# Editing an antibody Fv against a prophage CP4-57 regulatory protein

The target, a bacterial prophage CP4-57 regulatory protein: MHAPSALPETGFLRLKQIIGDPDANPPVPPLVPVKKSTWWKGCANGTYPEPVKIGPRATAWRVEDIRAFIEKCGRAAA

The starting Fv, with heavy and light chains each numbered sequentially: VH: QVQLVQSGAEVRKPGASVKVSCKASGDISGFDYISWVRQAPGQGLEWMGGIIPIMDLTNYAQAFQGRVTITANESTSTAYMELSSLRSEDTAIYYCARETDYGDGFDYWGAGTLVTVSS VL: DIQMTQSPSTLSASIGDRVTITCRASEGIENDLAWYQQKPGKAPKLLIYKASKLESGAPSRFSGSGSGTDFTLTISSLQPDDFATYYCQQDYDEPKTFGGGTKLEIK

The predicted pose of the binder on its target:
């Protein structure tokens, strides 16, 4: 069974698209399965990609940055 | 157990500014996501904006854009809300509140700070 | 901005009654809805999140239902501690708007 649609080559992801949202309908599986507080601490200390503001009230991450991080984690785990 | 302790009541004249503080104590894990909500006398709740202190990332409701500034000092676990160009309709109780770990509501609230704007 | 309309604005009821309070969003908010209880002179207290999930420590007589635009808070058997004002709030989009409140009074 394939995961939901593959990430586009470019674009933006919101927080719940990254860490998941099991209470959503339909549920959003995580790309990076950590708590919200862990994610923000990692952004602050450089473990996770830096966010960008895509509007006055909207914070997001570039898909390219999230993909690179996931690929890096896959190589390190090997 | 998070506790959010707010500064005391303030009285201001129209046109002035006010700055309210919110200090997190106890289990500090809840200081990651702080919002400000106000309630005018006999009225409902109004979300003003919020901050993610560790990232210094702010978001403001459009109604307050340009008049509100939300800041935080991570080392003291304290968030601040400053409202400028005060009007009589800004008389309200100002609450700080923490979002849940799921981001689906506010599970901890300060006791509120009464700000009275009168000539 | 997403408007949240609560009804009724005031509700009189007796201890033991089953009480329902409704909240309607001006546009679809999926299940991103919270319910709060507020007593005079006190900060609001979270009761329900994600439309139907009971907050830890909230009494089991409280339940929430709905999705999309129409939501309901139910108290299955009213207790003396439940006389308060109740607010819904959408967390789908910013600003995270609240309903106008429902004051629940003793009959």
């Amino acid at each position: 069974m394939h995961a939901p649609s593959a990430l586009p080559e470019t674009g933006f992801l919101r927080l719940k698209q990254i860490i998941g949202d099991p209470d959503a309908n339909p549920p959003v599986p995580p790309l990076v399965p950590v708590k919200k507080s862990t994610w923000w601490k990692g952004c602050a200390n450089g473990t996770y990609p830096e966010p960008v503001k895509i509007g006055p009230r909207a914070t997001a991450w570039r898909v390219e940055d999230i993909r690179a991080f996931i690929e890096k984690c896959g190589r390190a785990a090997a | 157990q998070v506790q959010l302790v707010q500064s005391g009541a303030e009285v201001r004249k129209p046109g002035a500014s006010v700055k309210v503080s919110c200090k997190a104590s106890g289990d500090i894990s809840g200081f990651d996501y702080i919002s400000w909500v106000r309630q005018a006398p006999g009225q409902g709740l109004e979300w003003m904006g919020g901050i993610i202190p560790i990232m210094d990332l702010t978001n403001y409701a459009q109604a307050f854009q340009g008049r509100v500034t939300i800041t935080a000092n991570e080392s003291t676990s304290t968030a601040y809300m400053e409202l400028s160009s005060l009007r009589s309709e800004d008389t309200a109780i100002y609450y700080c509140a923490r979002e849940t770990d799921y981001g689906d509501g506010f599970d901890y609230w300060g006791a509120g700070t009464l700000v009275t704007v009168s000539s | 901005d997403i408007q949240m309309t609560q009804s009724p604005s005031t509700l009189s009821a007796s201890i033991g009654d089953r009480v329902t309070i409704t909240c309607r969003a001006s546009e679809g908010i999926e299940n991103d809805l919270a319910w709060y209880q507020q007593k005079p002179g006190k900060a609001p207290k979270l009761l329900i999140y994600k439309a139907s999930k009971l907050e830890s420590g909230a009494p089991s007589r409280f339940s929430g239902s709905g999705s999309g635009t129409d939501f309901t808070l139910t108290i299955s058997s009213l207790q003396p501690d439940d006389f308060a004002t109740y607010y819904c709030q959408q967390d789908y989009d910013e600003p995270k708007t609240f309903g106008g409140g429902t004051k629940l009074e003793i009959k």

All structures and binding outcomes here are computational predictions, and none has been measured.

1. The first design paired heavy D32→H with heavy E99→Y, and it underperformed the starting Fv in silico. E99, in CDR-H3, had formed a salt bridge with target K36, while D32 only grazed target S37. The variant could not be placed reliably on the target. Losing the acid opposite K36 was a plausible cause, though the edits were not tested separately.

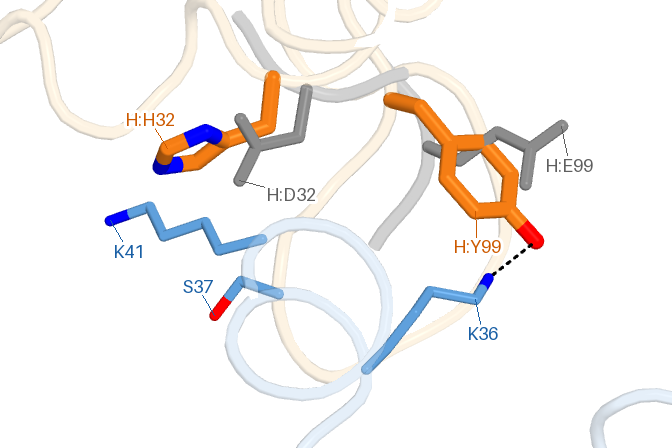
Heavy E99→Y and D32→H near target K36, S37 and K41, with old side chains gray, new ones orange and target residues blue. Only one of the repeated predictions is pictured each time, with dashes for its possible hydrogen bonds; a bond that most other predictions lack is treated as absent in the text.

2. With heavy T58→L and light E94→I, computed binding went down. The original residues had made backbone hydrogen bonds, T58 to target K53 and E94 to target R57. Greasy side chains may have suited these charged surroundings poorly, but the new model was too uncertain to tell.

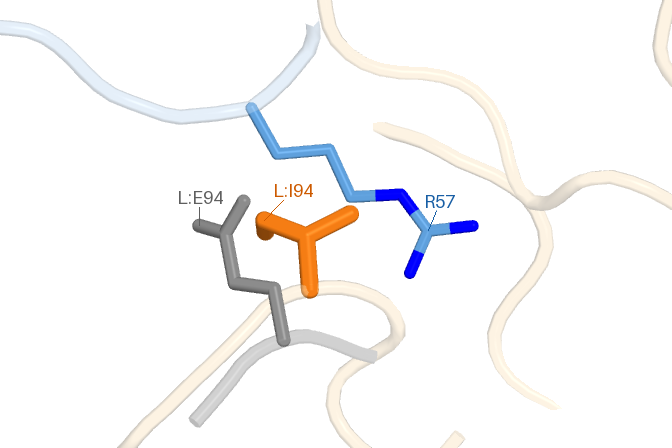
Light E94→I beside target R57.

3. Heavy I54→V and L57→P, both in CDR-H2, also underperformed in silico. I54 had rested against target W40, K41 and A44, and L57 against W40. No dependable binding arrangement emerged. Proline restricts the backbone and lacks leucine's reach, so it may have disturbed the loop's fit around the tryptophan.

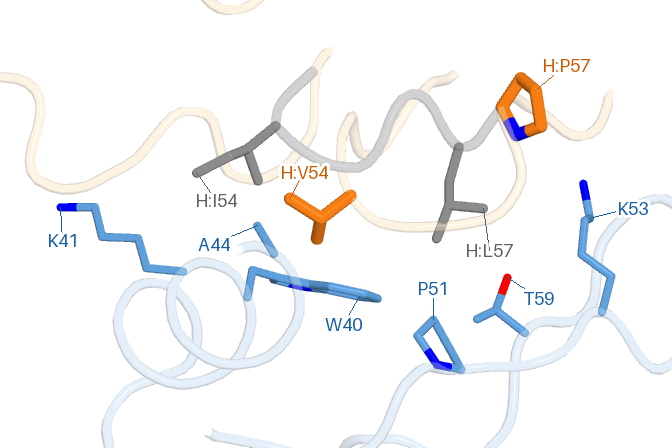
Heavy I54→V and L57→P overlaid on the earlier pose, with target W40, K41, A44 and P51.

4. Heavy M55→V with heavy E99→T lowered computed binding, leaving the starting Fv as the incumbent. M55 had stretched across target W40, C43, A44 and P51, a largely nonpolar patch that suits a long, flexible side chain. Valine is shorter, and threonine cannot replace E99's salt bridge to target K36. Either loss could explain why the complex became uncertain.

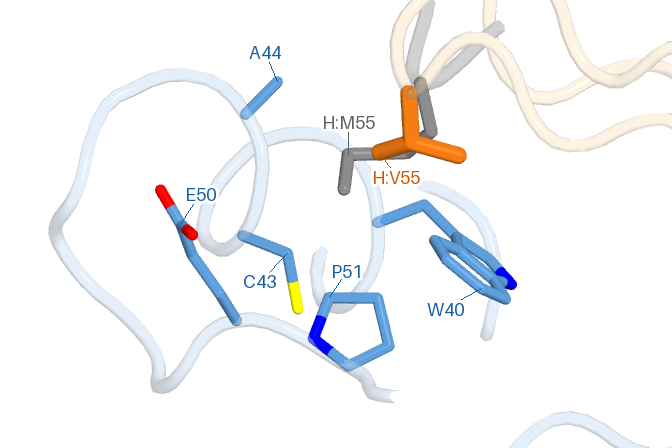
Heavy M55→V among target W40, C43, A44 and P51.

5. This design combined heavy D32→L, Y33→P, I54→V and G103→S. Computed binding went up sharply, and it became the incumbent. Where D32 had only brushed target S37, leucine lay against both S37 and K36, whose long aliphatic stem can accommodate a nonpolar neighbor. S103 gained a backbone hydrogen bond to K36. V54 kept only the contact with target A44, and position 33 had no lasting contact before or after. Elsewhere, light D1 gained a salt bridge to target R57, and light K50 no longer sat near the like charge of target K16. A closer fit around K36 may have helped, but no edit could take sole credit.

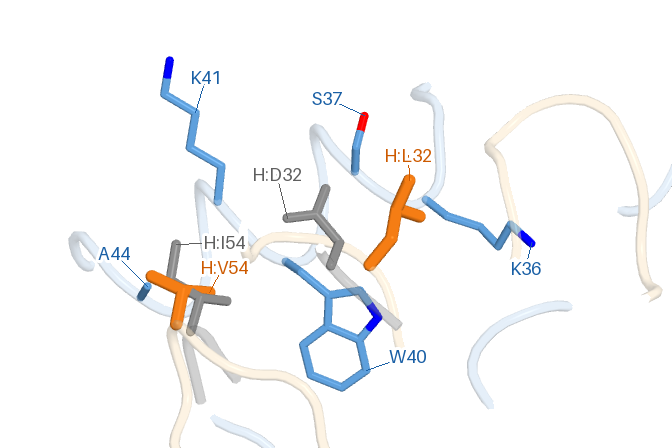
Heavy I54→V and D32→L with target K36, S37, W40, K41 and A44.

6. Heavy F31→Y, E99→P and D101→F, together with light Y49→W, underperformed the incumbent badly in silico. F31 had leaned on target S37 and K41, and framework Y49 had only skimmed target D23. The likelier damage was in CDR-H3: E99 had paired with target K36, while D101 hydrogen-bonded to S37 and to the backbone of K36 and S37. Neither proline nor phenylalanine can stand in for those carboxylates, and the Fv found no reliable placement.

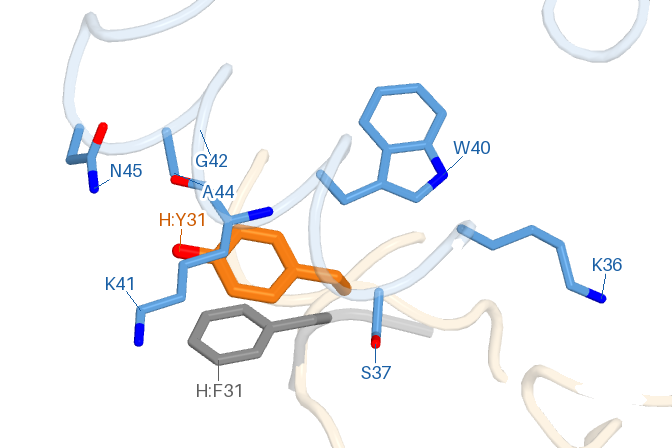
Heavy F31→Y overlaid on the earlier pose, near target S37, W40 and K41.

7. After heavy F31→Q and light K53→Y, computed binding was essentially unchanged, and the incumbent stayed. Glutamine touched target S37 and K41 as phenylalanine had, suggesting that an aromatic ring was not essential there. Light Y53 remained against target D23 but lost the salt bridge. Contacts from light D1 and P95 to target R57 also disappeared, at no evident net cost.

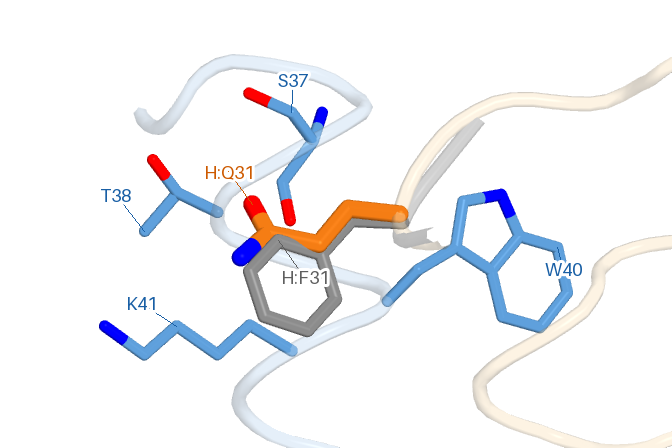
Heavy F31→Q beside target S37, T38, W40 and K41.

8. A design carrying heavy G30→N and light E94→K outperformed the incumbent in silico and replaced it. Heavy position 30 stayed clear of the target. Light E94 had by now only a faint contact with target R57, whereas K94 lay along it and made a backbone hydrogen bond, interactions that need no opposite charge. Heavy I28 reached target S37, and heavy D104 was no longer close to the acidic target D21 and D23. On the other hand, heavy N59 lost a hydrogen bond to target K53, and light K50 was again near target K16. The gain may have reflected this broader resettling.

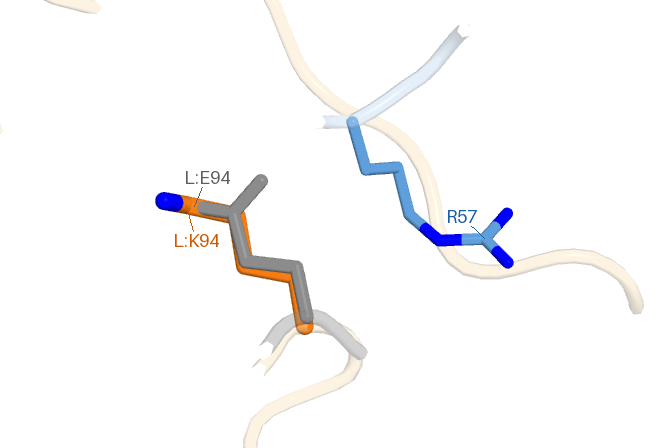
Light E94→K next to target R57.

9. Computed binding fell steeply with heavy F31→H and light K50→Y. Histidine preserved the contacts with target S37 and K41. Tyrosine, in CDR-L2, touched target K16 and D23 and removed the like-charge pairing with K16, but it gave up K50's salt bridge to target D21. That bridge was the clearest loss, hinting that this acidic loop favors a positive partner.

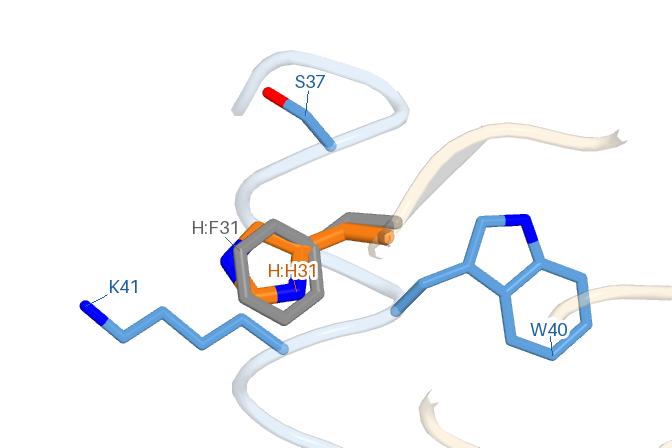
Heavy F31→H with target S37, W40 and K41.

10. Heavy F31→G plus D104→M underperformed by a wide margin in silico. Glycine left no side chain to meet target S37 and K41, and methionine removed an acid that had bridged target K16 and K36. Both losses could have contributed, though the predicted complex was too uncertain to inspect.

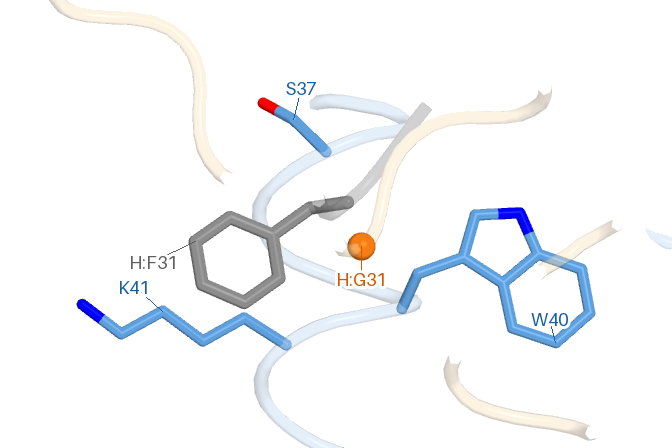
Heavy F31→G overlaid on the earlier pose, with target S37, W40 and K41.

11. Heavy L57→I, T100→G and D104→S came with light K94→S, and computed binding went down. I57 still touched target W40, and G100 kept the backbone hydrogen bond to target K36. S104, however, lost the salt bridges to K16 and K36, a likely cost between two positive charges. Light S94 stayed against target R57 without the hydrogen bond, and heavy T58 lost its bond to target K53. A new contact between heavy Y102 and target K35 evidently did not compensate.

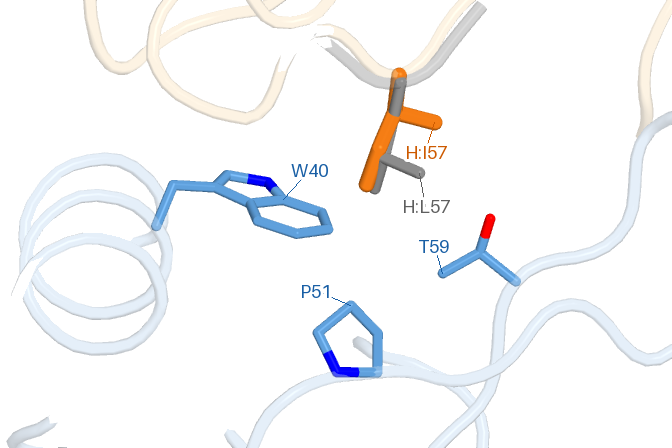
Heavy L57→I near target W40, P51 and T59.

12. With heavy I52→V and light K96→F, the design outperformed the incumbent in silico, and both edits were carried forward. Valine sat against target W40 as isoleucine had, while light position 96 made no persistent target contact in either form. Light K94 even lost its hydrogen bond to target R57. The contacts did not explain the gain.

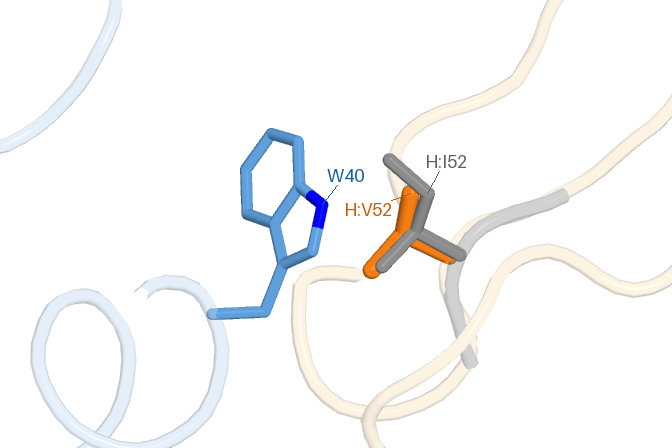
Heavy I52→V against target W40.

13. Heavy L57→V and light N31→D sent computed binding far down. The Fv adopted a different pose: heavy position 57 left target W40, K53 and T59 for A24 and V28. Light N31 had hydrogen-bonded to the backbone of target D23, but D31 merely brushed target S37. Aspartate lacks asparagine's amide donor and might be repelled by the acidic loop, while the shorter valine may have loosened the hold on W40.

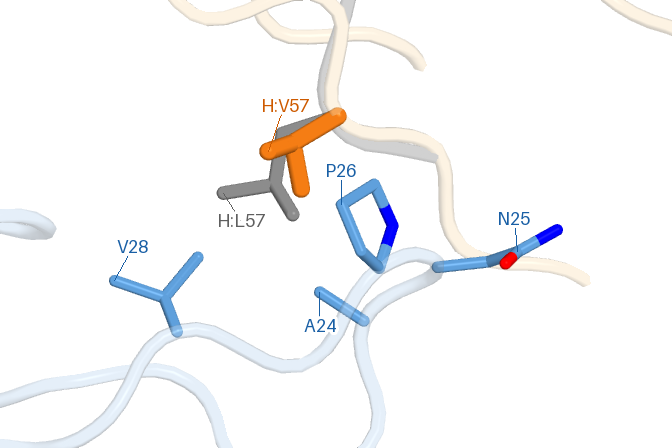
Heavy L57→V with the old binder laid onto the new pose, near target A24, N25, P26 and V28.

14. The pairing of heavy F31→I and V52→A underperformed heavily in silico, with no trustworthy placement. F31 had covered target S37 and K41, and V52 had met target W40. Alanine may have been too small to reach the tryptophan, or isoleucine's branching may have fitted poorly against the helix.

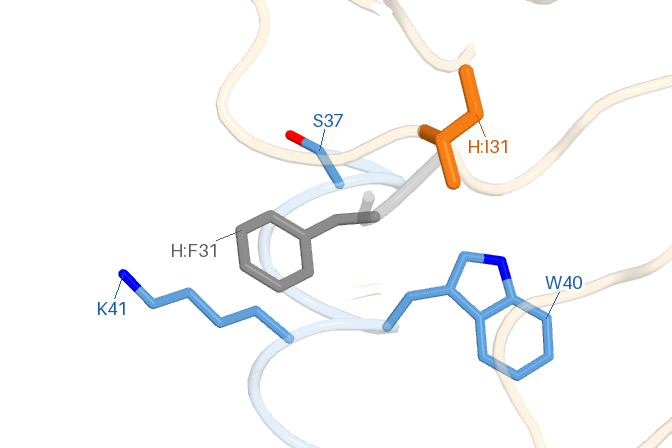
Heavy F31→I overlaid on the earlier pose, beside target S37, W40 and K41.

15. Heavy L32→E, N59→H, T100→I and D101→E produced a large drop in computed binding. L32, T100 and D101 had all engaged target K36, while N59 lay against target R57. Glutamate keeps D101's charge, but its extra length could spoil the hydrogen bonds at K36 and S37, and E32 replaced a nonpolar contact with yet another acid. The uncertain model could not separate these effects.

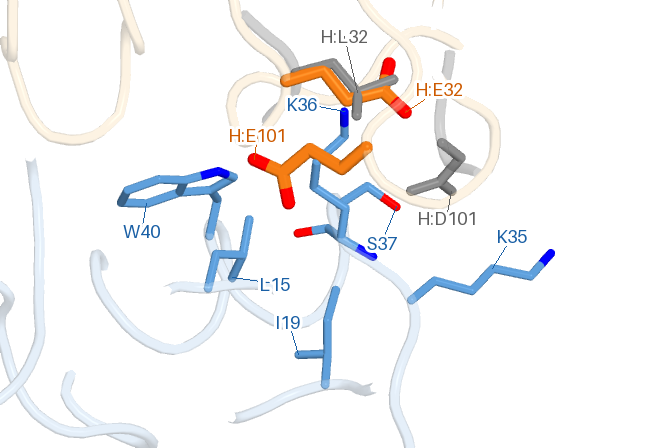
Heavy D101→E and L32→E overlaid on the earlier pose, with target K35, K36, S37 and W40.

16. When heavy I28→P was combined with V52→F, computed binding went down markedly, and the model settled on no convincing arrangement. I28 had touched target S37, and V52 target W40. Phenylalanine may have crowded the tryptophan, or proline may have reshaped CDR-H1.

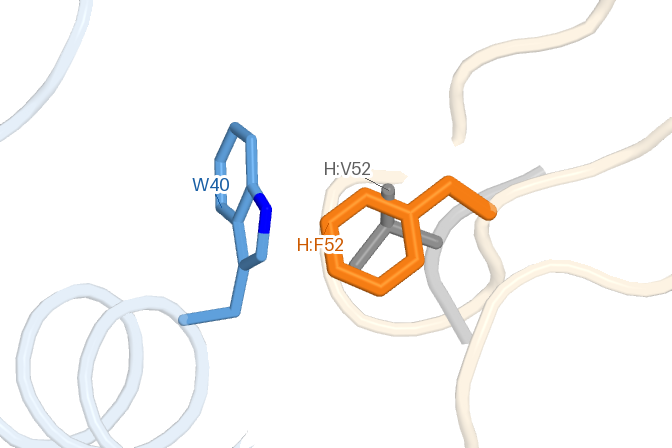
Heavy V52→F beside target W40.

The best design overall was design 12, which far outperformed the start in silico and had a confidently predicted interface. It carried heavy G30→N, D32→L, Y33→P, I52→V, I54→V and G103→S, with light E94→K and K96→F.

Its sequence: VH: QVQLVQSGAEVRKPGASVKVSCKASGDISNFLPISWVRQAPGQGLEWMGGIVPVMDLTNYAQAFQGRVTITANESTSTAYMELSSLRSEDTAIYYCARETDYSDGFDYWGAGTLVTVSS VL: DIQMTQSPSTLSASIGDRVTITCRASEGIENDLAWYQQKPGKAPKLLIYKASKLESGAPSRFSGSGSGTDFTLTISSLQPDDFATYYCQQDYDKPFTFGGGTKLEIK

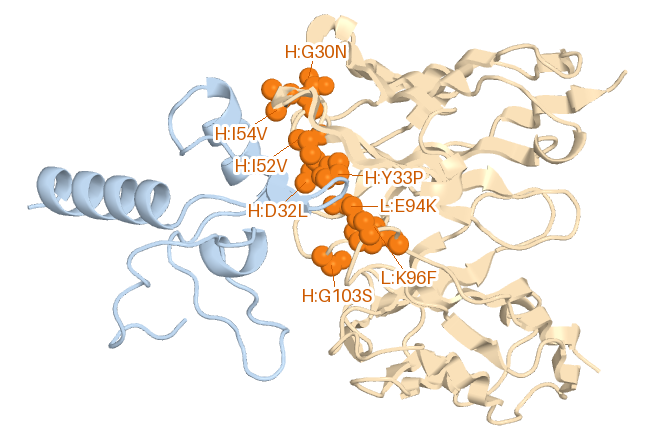
The final complex, with the target pale blue, the binder pale orange and side chains that differ from the start as orange spheres.

Because edits always came in groups, the preferences at single positions remain inferences. Around target K16, K36 and S37, the predictions favor acids at heavy E99, D101 and D104, supported by backbone hydrogen bonds from heavy T100 and S103 and a nonpolar contact from heavy L32. Heavy position 31 covers target S37 and K41, with phenylalanine retained and glutamine apparently tolerated.

At target W40 and its neighbors, the predictions favor modest aliphatic side chains at heavy V52 and V54, with the longer reach of heavy M55 and L57. On the light chain, they favor the positive charge of K50 and the amide of N31 facing the target's D21–D23 loop, with K94 alongside target R57.

The changes to avoid are those seen in designs whose computed binding fell: replacing the CDR-H3 acids, shortening heavy M55 or L57, putting alanine or phenylalanine at heavy 52, and making the light chain less positive opposite the acidic loop through K50→Y or N31→D.